Side-chain replacements in a minibinder against an SRPBCC family protein

The target was an SRPBCC family protein from a Deltaproteobacteria bacterium: MAQASRSVTVNVPPEKMFDVIVDYEKYPEFLPEVKKVKIEAGQGSIKEVTYTVDIKAKVINYTLKHTAERPNKLSWTMIKGEMMKGNDGSWVLKAGTQPGTTDATYTIDLKLSSLVPGFIEKALAEQSLPGLLTNFKNRAEKLNPKNA

The starting design was a helical minibinder of 77 residues: SKAERLIKEYKKLAKKYLGLGISDEQKEELEFLSIMFGKFVDIVKNSDSPVRKQTAINFMEALVKKLREAVEAKEAQ

Co-folded model of the target and the binder:
């Protein structure tokens, strides 16, 4: 299993950051690789969500079961997915050191293929995290401007 | 060059693997492996960073090794 984790400080409170994270069907607006997101089932804190993602050579679909613990944690496990054997992860949100900020930690545990060595899976996951976190940070701050 | 040798080896192994009557799951795994291998080839050809190029070559070599092992295991069946 190839686990990668990264943190970012976001200039919005945890409740605002969380609400951006769980607004799944808006992801194509700010995540370039995400083409479509559909909530298939679920109510309240538990939802099954299908992602359509462009990995340049192919468009793939996968479905995750999300468990939301507003405003501090979203976790997921994979129900099914093309080109992957596992996709588990979480967002953990804590109030930042400055008022009105969030320290957000994203963790992903990804298994792509029995033919891919784990150190390559980890390197690929780690390489993707900075851009992902920056996109979520920018989205949350755009929607919740502090000095507007 | 090492990259050219790895590309030739990968293509030979992938063709051989497909010819061994592999399952639909194994075909999907091979397709993903080929996508990843192609991305590393692109880095070797196009990156300005010698470190990124060498890392990509090392990853290509690891993928070729894994594919060779898969071919050998299937041949033993």
């Amino acid at each position: 299993m190839a686990q990668a984790s990264r943190s970012v400080t976001v200039n919005v409170p945890p409740e605002k950051m969380f609400d951006v994270i769980v607004d799944y069907e808006k992801y194509p607006e700010f995540l370039p690789e995400v083409k479509k997101v559909k909530i298939e089932a679920g109510q309240g804190s538990i939802k099954e969500v299908t992602y359509t993602v462009d990995i340049k050579a192919k468009v793939i679909n996968y479905t995750l079961k999300h468990t939301a613990e507003r405003p501090n944690k979203l976790s997921w496990t994979m129900i099914k997915g093309e080109m992957m054997k596992g996709n588990d992860g979480s967002w953990v949100l804590k109030a930042g050191t400055q008022p009105g900020t969030t320290d957000a930690t994203y963790t992903i545990d990804l298994k792509l293929s029995s033919l891919v060595p784990g150190f390559i899976e980890k390197a690929l996951a780690e390489q993707s995290l900075p851009g992902l976190l920056t996109n979520f940070k920018n989205r949350a701050e755009k929607l919740n401007p502090k000095n507007a | 060059s090492k990259a050219e040798r790895l590309i030739k080896e990968y293509k030979k192994l992938a063709k051989k693997y497909l010819g061994l009557g592999i399952s639909d799951e194994q075909k999907e795994e091979l397709e993903f492996l080929s996508i990843m291998f192609g991305k590393f080839v692109d880095i070797v050809k196009n990156s300005d960073s010698p470190v990124r190029k060498q890392t990509a070559i090392n990853f290509m070599e690891a993928l070729v090794k894994k594919l060779r092992e898969a071919v050998e295991a299937k041949e033993a069946q």

The site centred on a target loop running from Leu112 to Pro117 and the helix after it, which carried Phe119, Ile120, Ala123 and Leu124. Beside this largely hydrophobic surface lay the target's Ala57, Lys58 and Met83 in other loops, and Lys85 on a strand. The binder met the site with its second and third helices.

All structures were computed, and each effect on binding was a prediction drawn from the modelled interface, with nothing measured. Every mutant was built on and compared with the baseline, meaning the best design up to that point.

Leu33Phe put an aromatic ring in the binder's second helix, where leucine had rested against the target's Leu115. The replacement was likely a large setback. The mutant could not be placed on the target with confidence, so there were no new contacts to read. One possibility was that the ring needed more room than the target loop allowed.

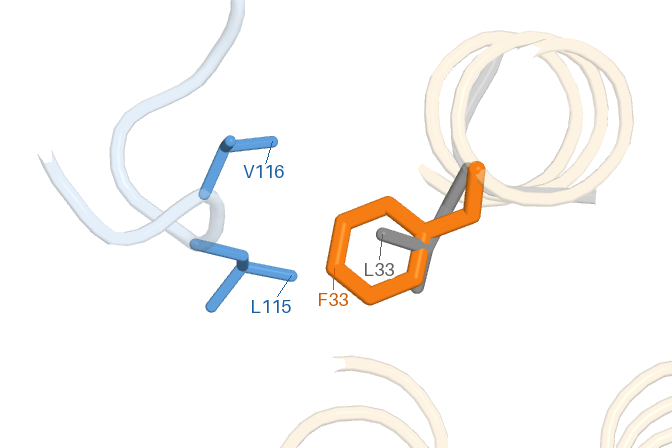
Leu33Phe near target Leu115 and Val116, with the old side chain in gray, the new one in orange and target residues in blue. Dashes in these pictures mark polar contacts in a single prediction; the description keeps to bonds found in a majority of the models.

Glu29Asp shortened a second-helix side chain that lay against the target's Lys85, formed a salt bridge with it and hydrogen-bonded to Ser114. No effect on affinity was expected. Aspartate kept both polar links and traded the packing on Lys85 for target Leu115, while binder Lys39 gained a hydrogen bond to the backbone of target Ile55. The shorter acid apparently reached far enough.

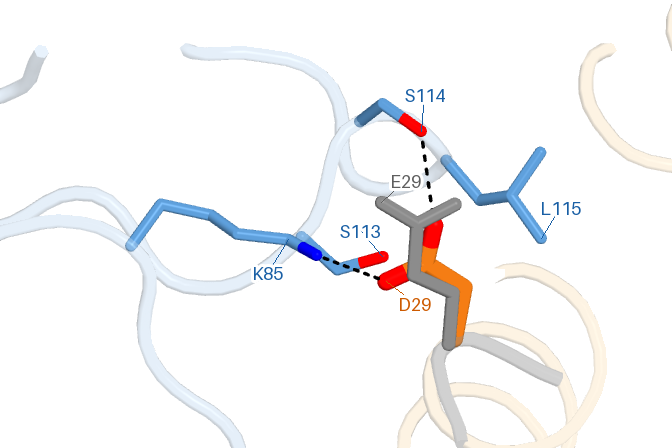
Glu29Asp with target Lys85, Ser113, Ser114 and Leu115.

Phe32Met replaced a second-helix ring that sat among the target's Met83, Leu112 and Val116. Once it was introduced, the predicted interaction strengthened, and this mutant became the baseline. Methionine kept the first two partners and touched Ser113 in place of Val116. Binder Glu29 gained a backbone hydrogen bond to target Ser113 and binder Met36 reached Leu112, although binder Ala62 lost target Phe119. A flexible hydrophobic chain may have fitted between the loops better than a rigid ring.

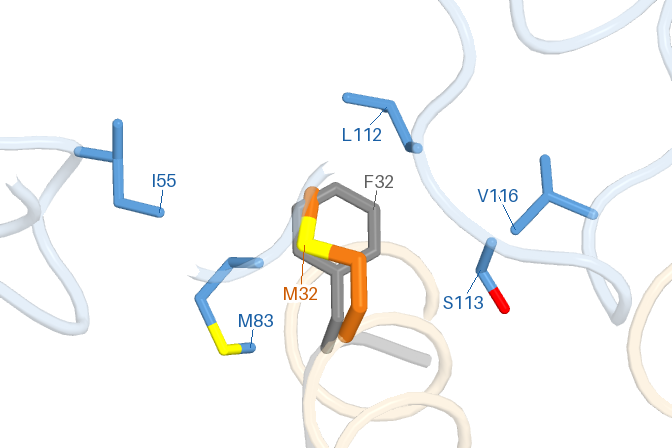
Phe32Met among target Ile55, Met83, Leu112, Ser113 and Val116.

Ile35Ala trimmed the second-helix residue that covered the target's Ala57. With this replacement, predicted binding went down. Alanine only grazed Ala57, which suggested that isoleucine's extra carbons were needed to bury this part of the site.

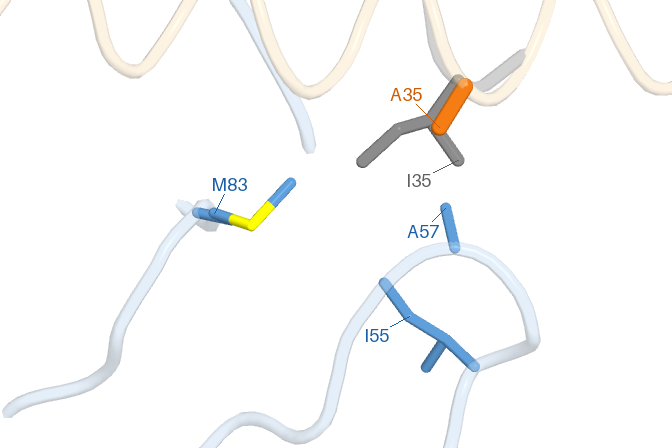
Ile35Ala beside target Ile55, Ala57 and Met83.

Glu29Gln removed the charge from the binder glutamate that paired with the target's Lys85 and hydrogen-bonded to Ser113 and Ser114. Modelled binding was worse than that of the baseline. Glutamine touched target Lys85 and Leu115 and kept the bond to Ser114, but the salt bridge and the backbone bond to Ser113 were gone. Since the two side chains are nearly the same size, charge was the likely difference.

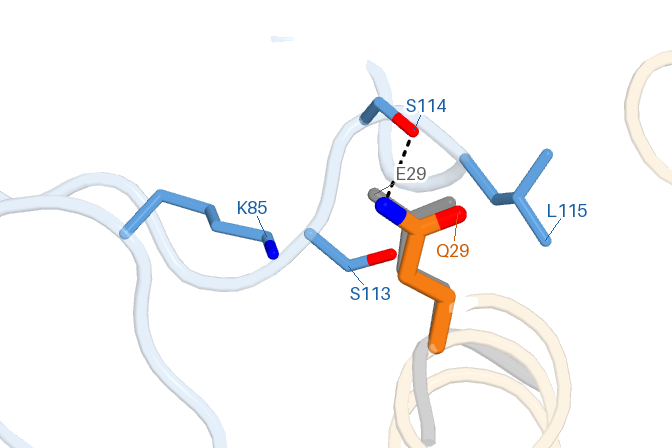
Glu29Gln with target Lys85 and Ser113 to Leu115.

Glu29Asp came up again, now alongside Met32, shortening the same link to the target's Lys85, Ser113 and Ser114. It was likely a wash. Aspartate preserved the salt bridge and both hydrogen bonds, and leaned on target Leu115. Charge seemed to matter more than length here, and the baseline kept its glutamate.

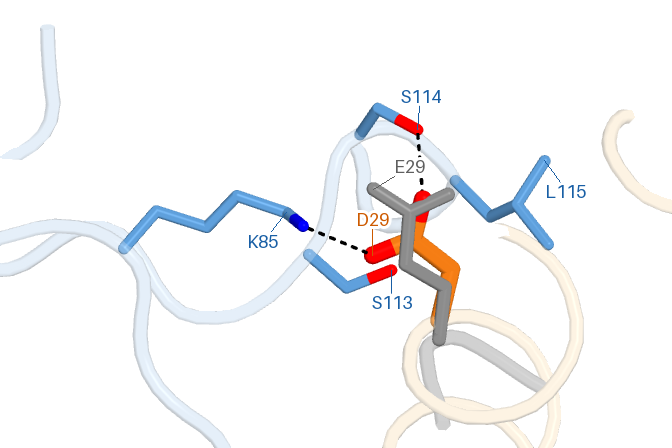
Glu29Asp facing target Lys85 and Ser113 to Leu115.

Leu33Ala cut the binder leucine that touched the target's Leu115 down to a methyl group. The predicted effect on affinity was strongly beneficial, and Ala33 joined Met32 in the baseline. Alanine still touched Leu115, while the binder's Leu30, Lys39 and Ala62 picked up target Leu115, Leu124 and Phe119, respectively. Binder Met36 loosened from target Leu112, Val116 and Leu124. A small residue probably let the helix settle better against the loop, which would also fit the poor result with phenylalanine.

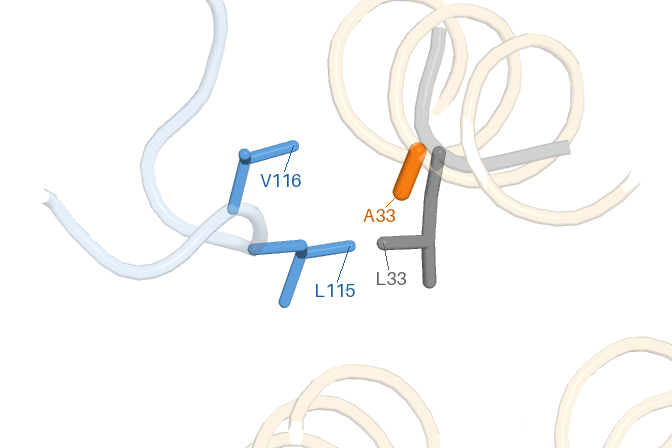
Leu33Ala beside target Leu115 and Val116.

Phe59Val, in the binder's third helix, removed a ring that spanned the target's Phe119, Ile120 and Ala123. Once valine was in place, the modelled interaction weakened. It reached only Ile120, although binder Met36 regained target Leu124. Reduced coverage of the target helix was a tempting explanation, but valine is also branched close to the backbone, a shape that helices tend to disfavor.

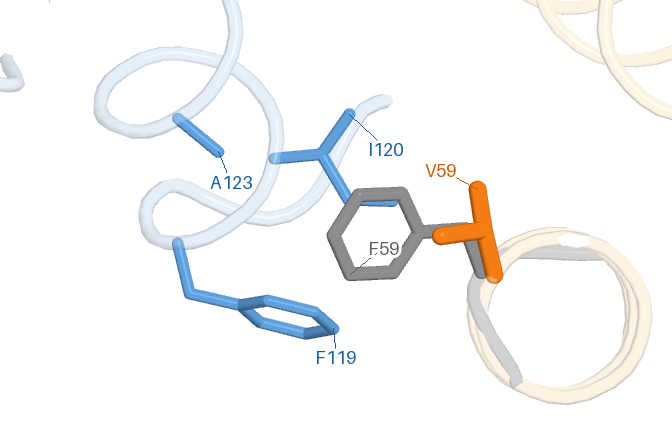
Phe59Val against target Phe119, Ile120 and Ala123.

Phe59Asn exchanged the same ring, with its three partners on the target helix, for a small polar amide. Predicted binding stayed put. Asparagine also touched only target Ile120, and binder Met36 took over from Lys39 on target Leu124. Lost ring contacts therefore could not by themselves explain the valine result, and the contacts did not show why the two mutants differed.

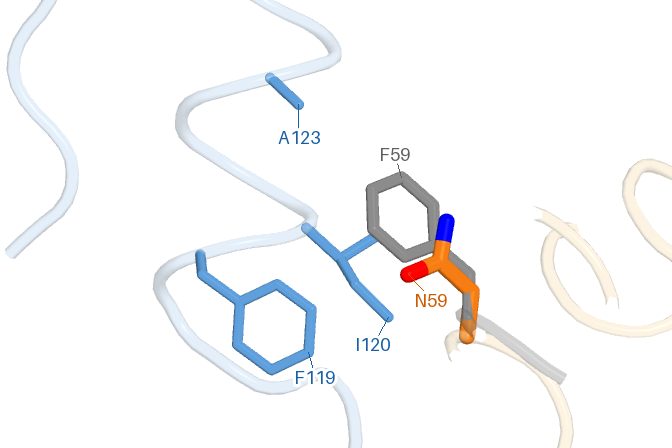
Phe59Asn against target Phe119, Ile120 and Ala123.

Leu63Tyr enlarged a third-helix residue that in this baseline nestled against the target's Val116 and Ile120. Computed binding was far worse than the baseline's. Tyrosine kept both partners and added target Pro117, while binder Lys39 lost target Leu124. The bulky ring may have crowded the junction of loop and helix, or buried its hydroxyl without a partner.

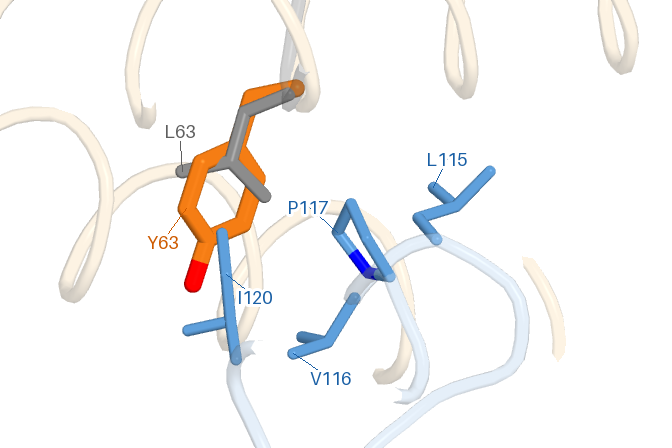
Leu63Tyr among target Leu115, Val116, Pro117 and Ile120.

Phe59Tyr added a hydroxyl to the binder ring lying over the target's Phe119, Ile120 and Ala123. It likely made no real difference. Tyrosine held Phe119 and Ile120 but not Ala123, and binder Lys39 slipped off target Leu124. Those losses appeared tolerable, and phenylalanine stayed in the baseline.

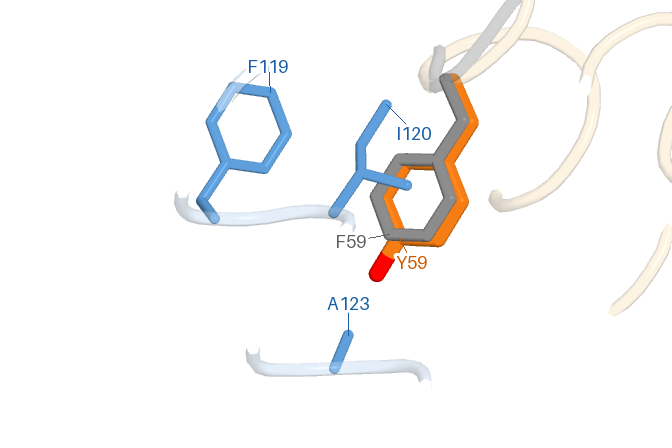
Phe59Tyr over target Phe119, Ile120 and Ala123.

Glu25Asp shortened the other second-helix acid that formed a salt bridge with the target's Lys85. The expected effect on affinity was negligible. Aspartate maintained the bridge, and binder Met36 touched target Leu124. The long, flexible lysine could presumably meet either acid.

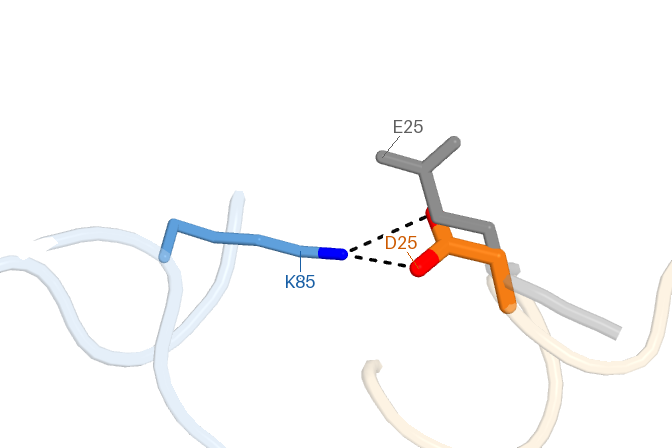
Glu25Asp opposite target Lys85.

Met36Leu changed a second-helix residue that by now only brushed the target's Leu112, Val116 and Leu124. With leucine introduced, the predicted interaction strengthened, and Leu36 was carried forward with Met32 and Ala33. The new side chain sat firmly against Val116 and Leu124. Its compact, branched shape probably filled this hydrophobic space better, with less flexibility to give up on binding.

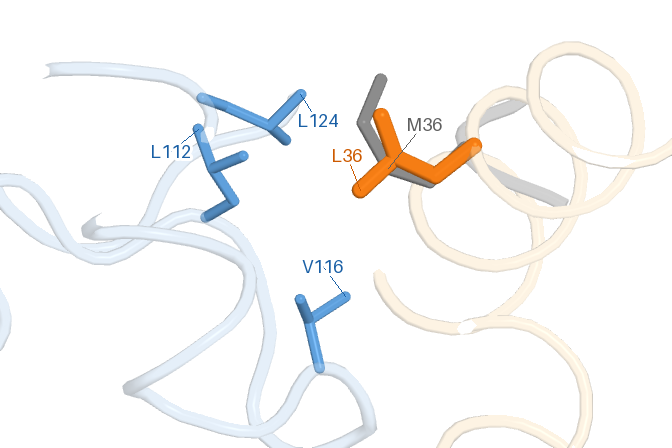
Met36Leu among target Leu112, Val116 and Leu124.

Leu63Gln placed a polar side chain where the binder's leucine had met the target's Val116 and Ile120. Modelled binding held steady, and the baseline was unchanged. Glutamine only skimmed target Leu115, Val116, Pro117 and Ile120, but binder Leu67 gained a contact with Leu115, which may have compensated. Set beside tyrosine, this suggested that the position tolerated polarity better than bulk.

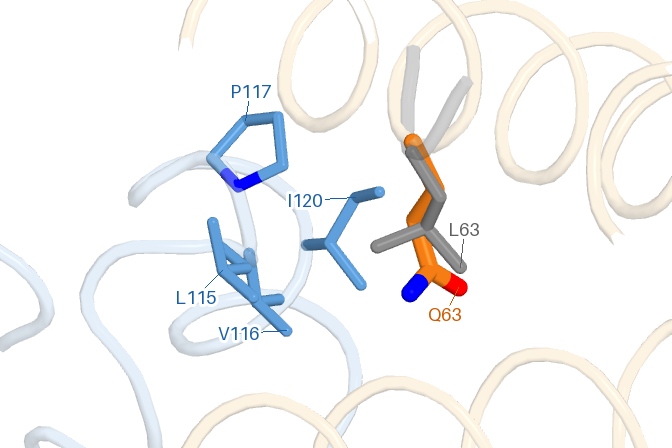
Leu63Gln among target Leu115, Val116, Pro117 and Ile120.

Phe40Tyr added a hydroxyl to a second-helix ring that contacted the target's Ile120 and Leu124. Predicted binding was on par with the baseline. Tyrosine retained only Ile120, perhaps at little cost because the binder's Leu36 and Lys39 still covered Leu124.

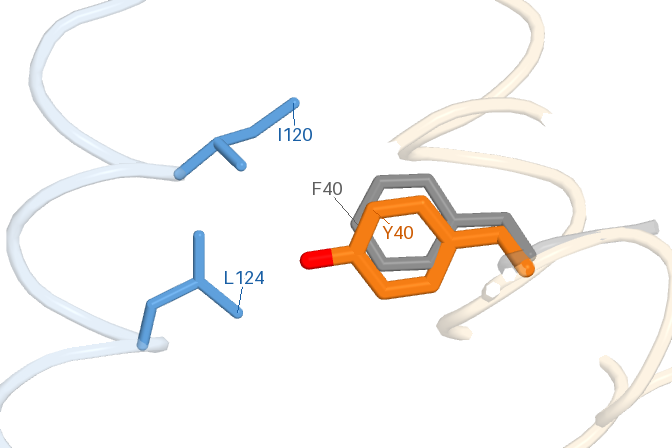
Phe40Tyr beside target Ile120 and Leu124.

Glu29Leu put a hydrocarbon in place of the binder acid that linked to the target's Lys85, Ser113 and Ser114. This was likely a major setback. Leucine lay against Lys85 and Ser113 and kept the backbone hydrogen bond, but lost both the salt bridge and the bond to Ser114. The position seemed to depend on polar chemistry, since aspartate had kept both of those links, glutamine one and leucine neither.

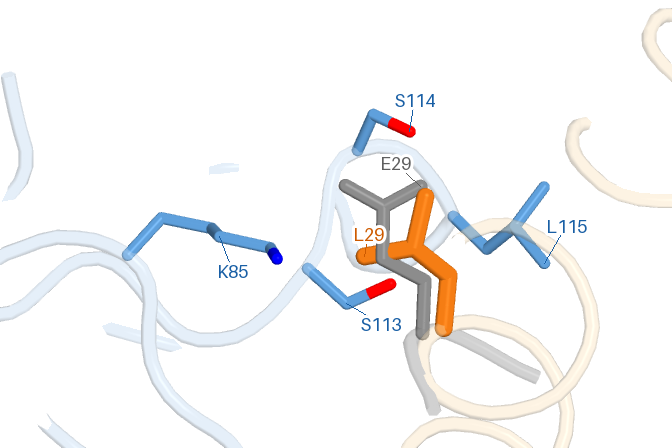
Glu29Leu with target Lys85 and Ser113 to Leu115.

Met32Phe restored the starting ring where the binder's methionine touched the target's Met83, Leu112 and Ser113. The computed effect on affinity was detrimental. Phenylalanine again contacted Met83, Leu112 and Val116 and gave up Ser113. Methionine's apparently better fit had thus survived the changes at binder positions 33 and 36.

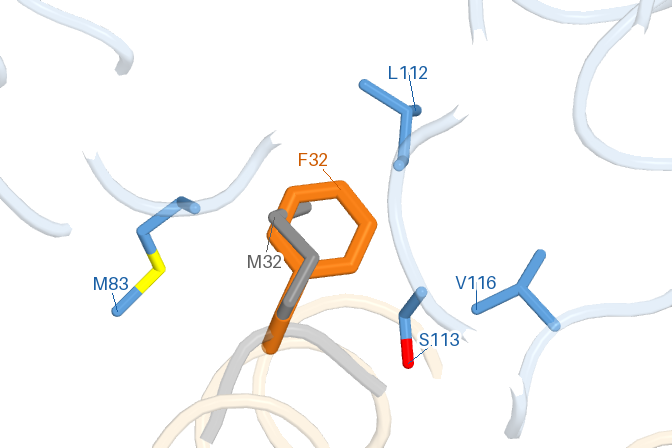
Met32Phe among target Met83, Leu112, Ser113 and Val116.

Phe59Tyr was repeated with Leu36 present, again altering the binder ring on the target's Phe119, Ile120 and Ala123. Once it was introduced, the predicted interaction remained about the same. This time tyrosine kept all three partners, and its hydroxyl seemed to add nothing, so it was not adopted.

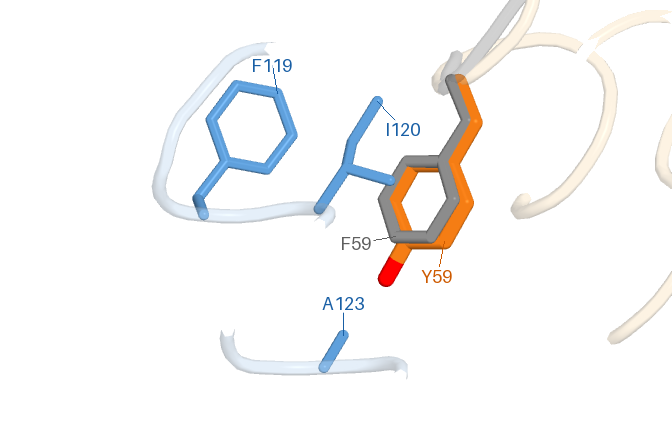
Phe59Tyr facing target Phe119, Ile120 and Ala123.

The best design overall was Phe32Met/Leu33Ala/Met36Leu, which was predicted to bind far better than the start: SKAERLIKEYKKLAKKYLGLGISDEQKEELEMASILFGKFVDIVKNSDSPVRKQTAINFMEALVKKLREAVEAKEAQ

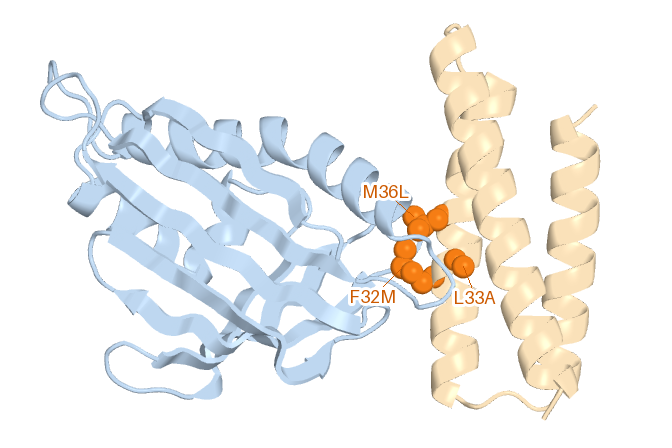
The final complex, with the target in pale blue, the binder in pale orange and the side chains of Phe32Met/Leu33Ala/Met36Leu as orange spheres.

Against this target, the predictions favored a second helix with carefully sized hydrophobic side chains. That meant methionine at binder position 32 between target Met83 and Leu112, alanine at 33 against Leu115, isoleucine at 35 over Ala57, and leucine at 36 on Val116 and Leu124. They also favored an acid of either length at binder position 29, to engage target Lys85 and Ser114. Either acid served at binder position 25, and either phenylalanine or tyrosine at 40.

The binder's third helix covered the target's Phe119 and Ile120 and allowed some latitude, accepting phenylalanine, tyrosine or asparagine at 59 and leucine or glutamine at 63. The predictions argued most strongly against an aromatic ring at 33 or 63 and a hydrophobic residue in place of the acid at 29. Smaller but clear predicted penalties came with glutamine at 29, phenylalanine at 32, alanine at 35 and valine at 59.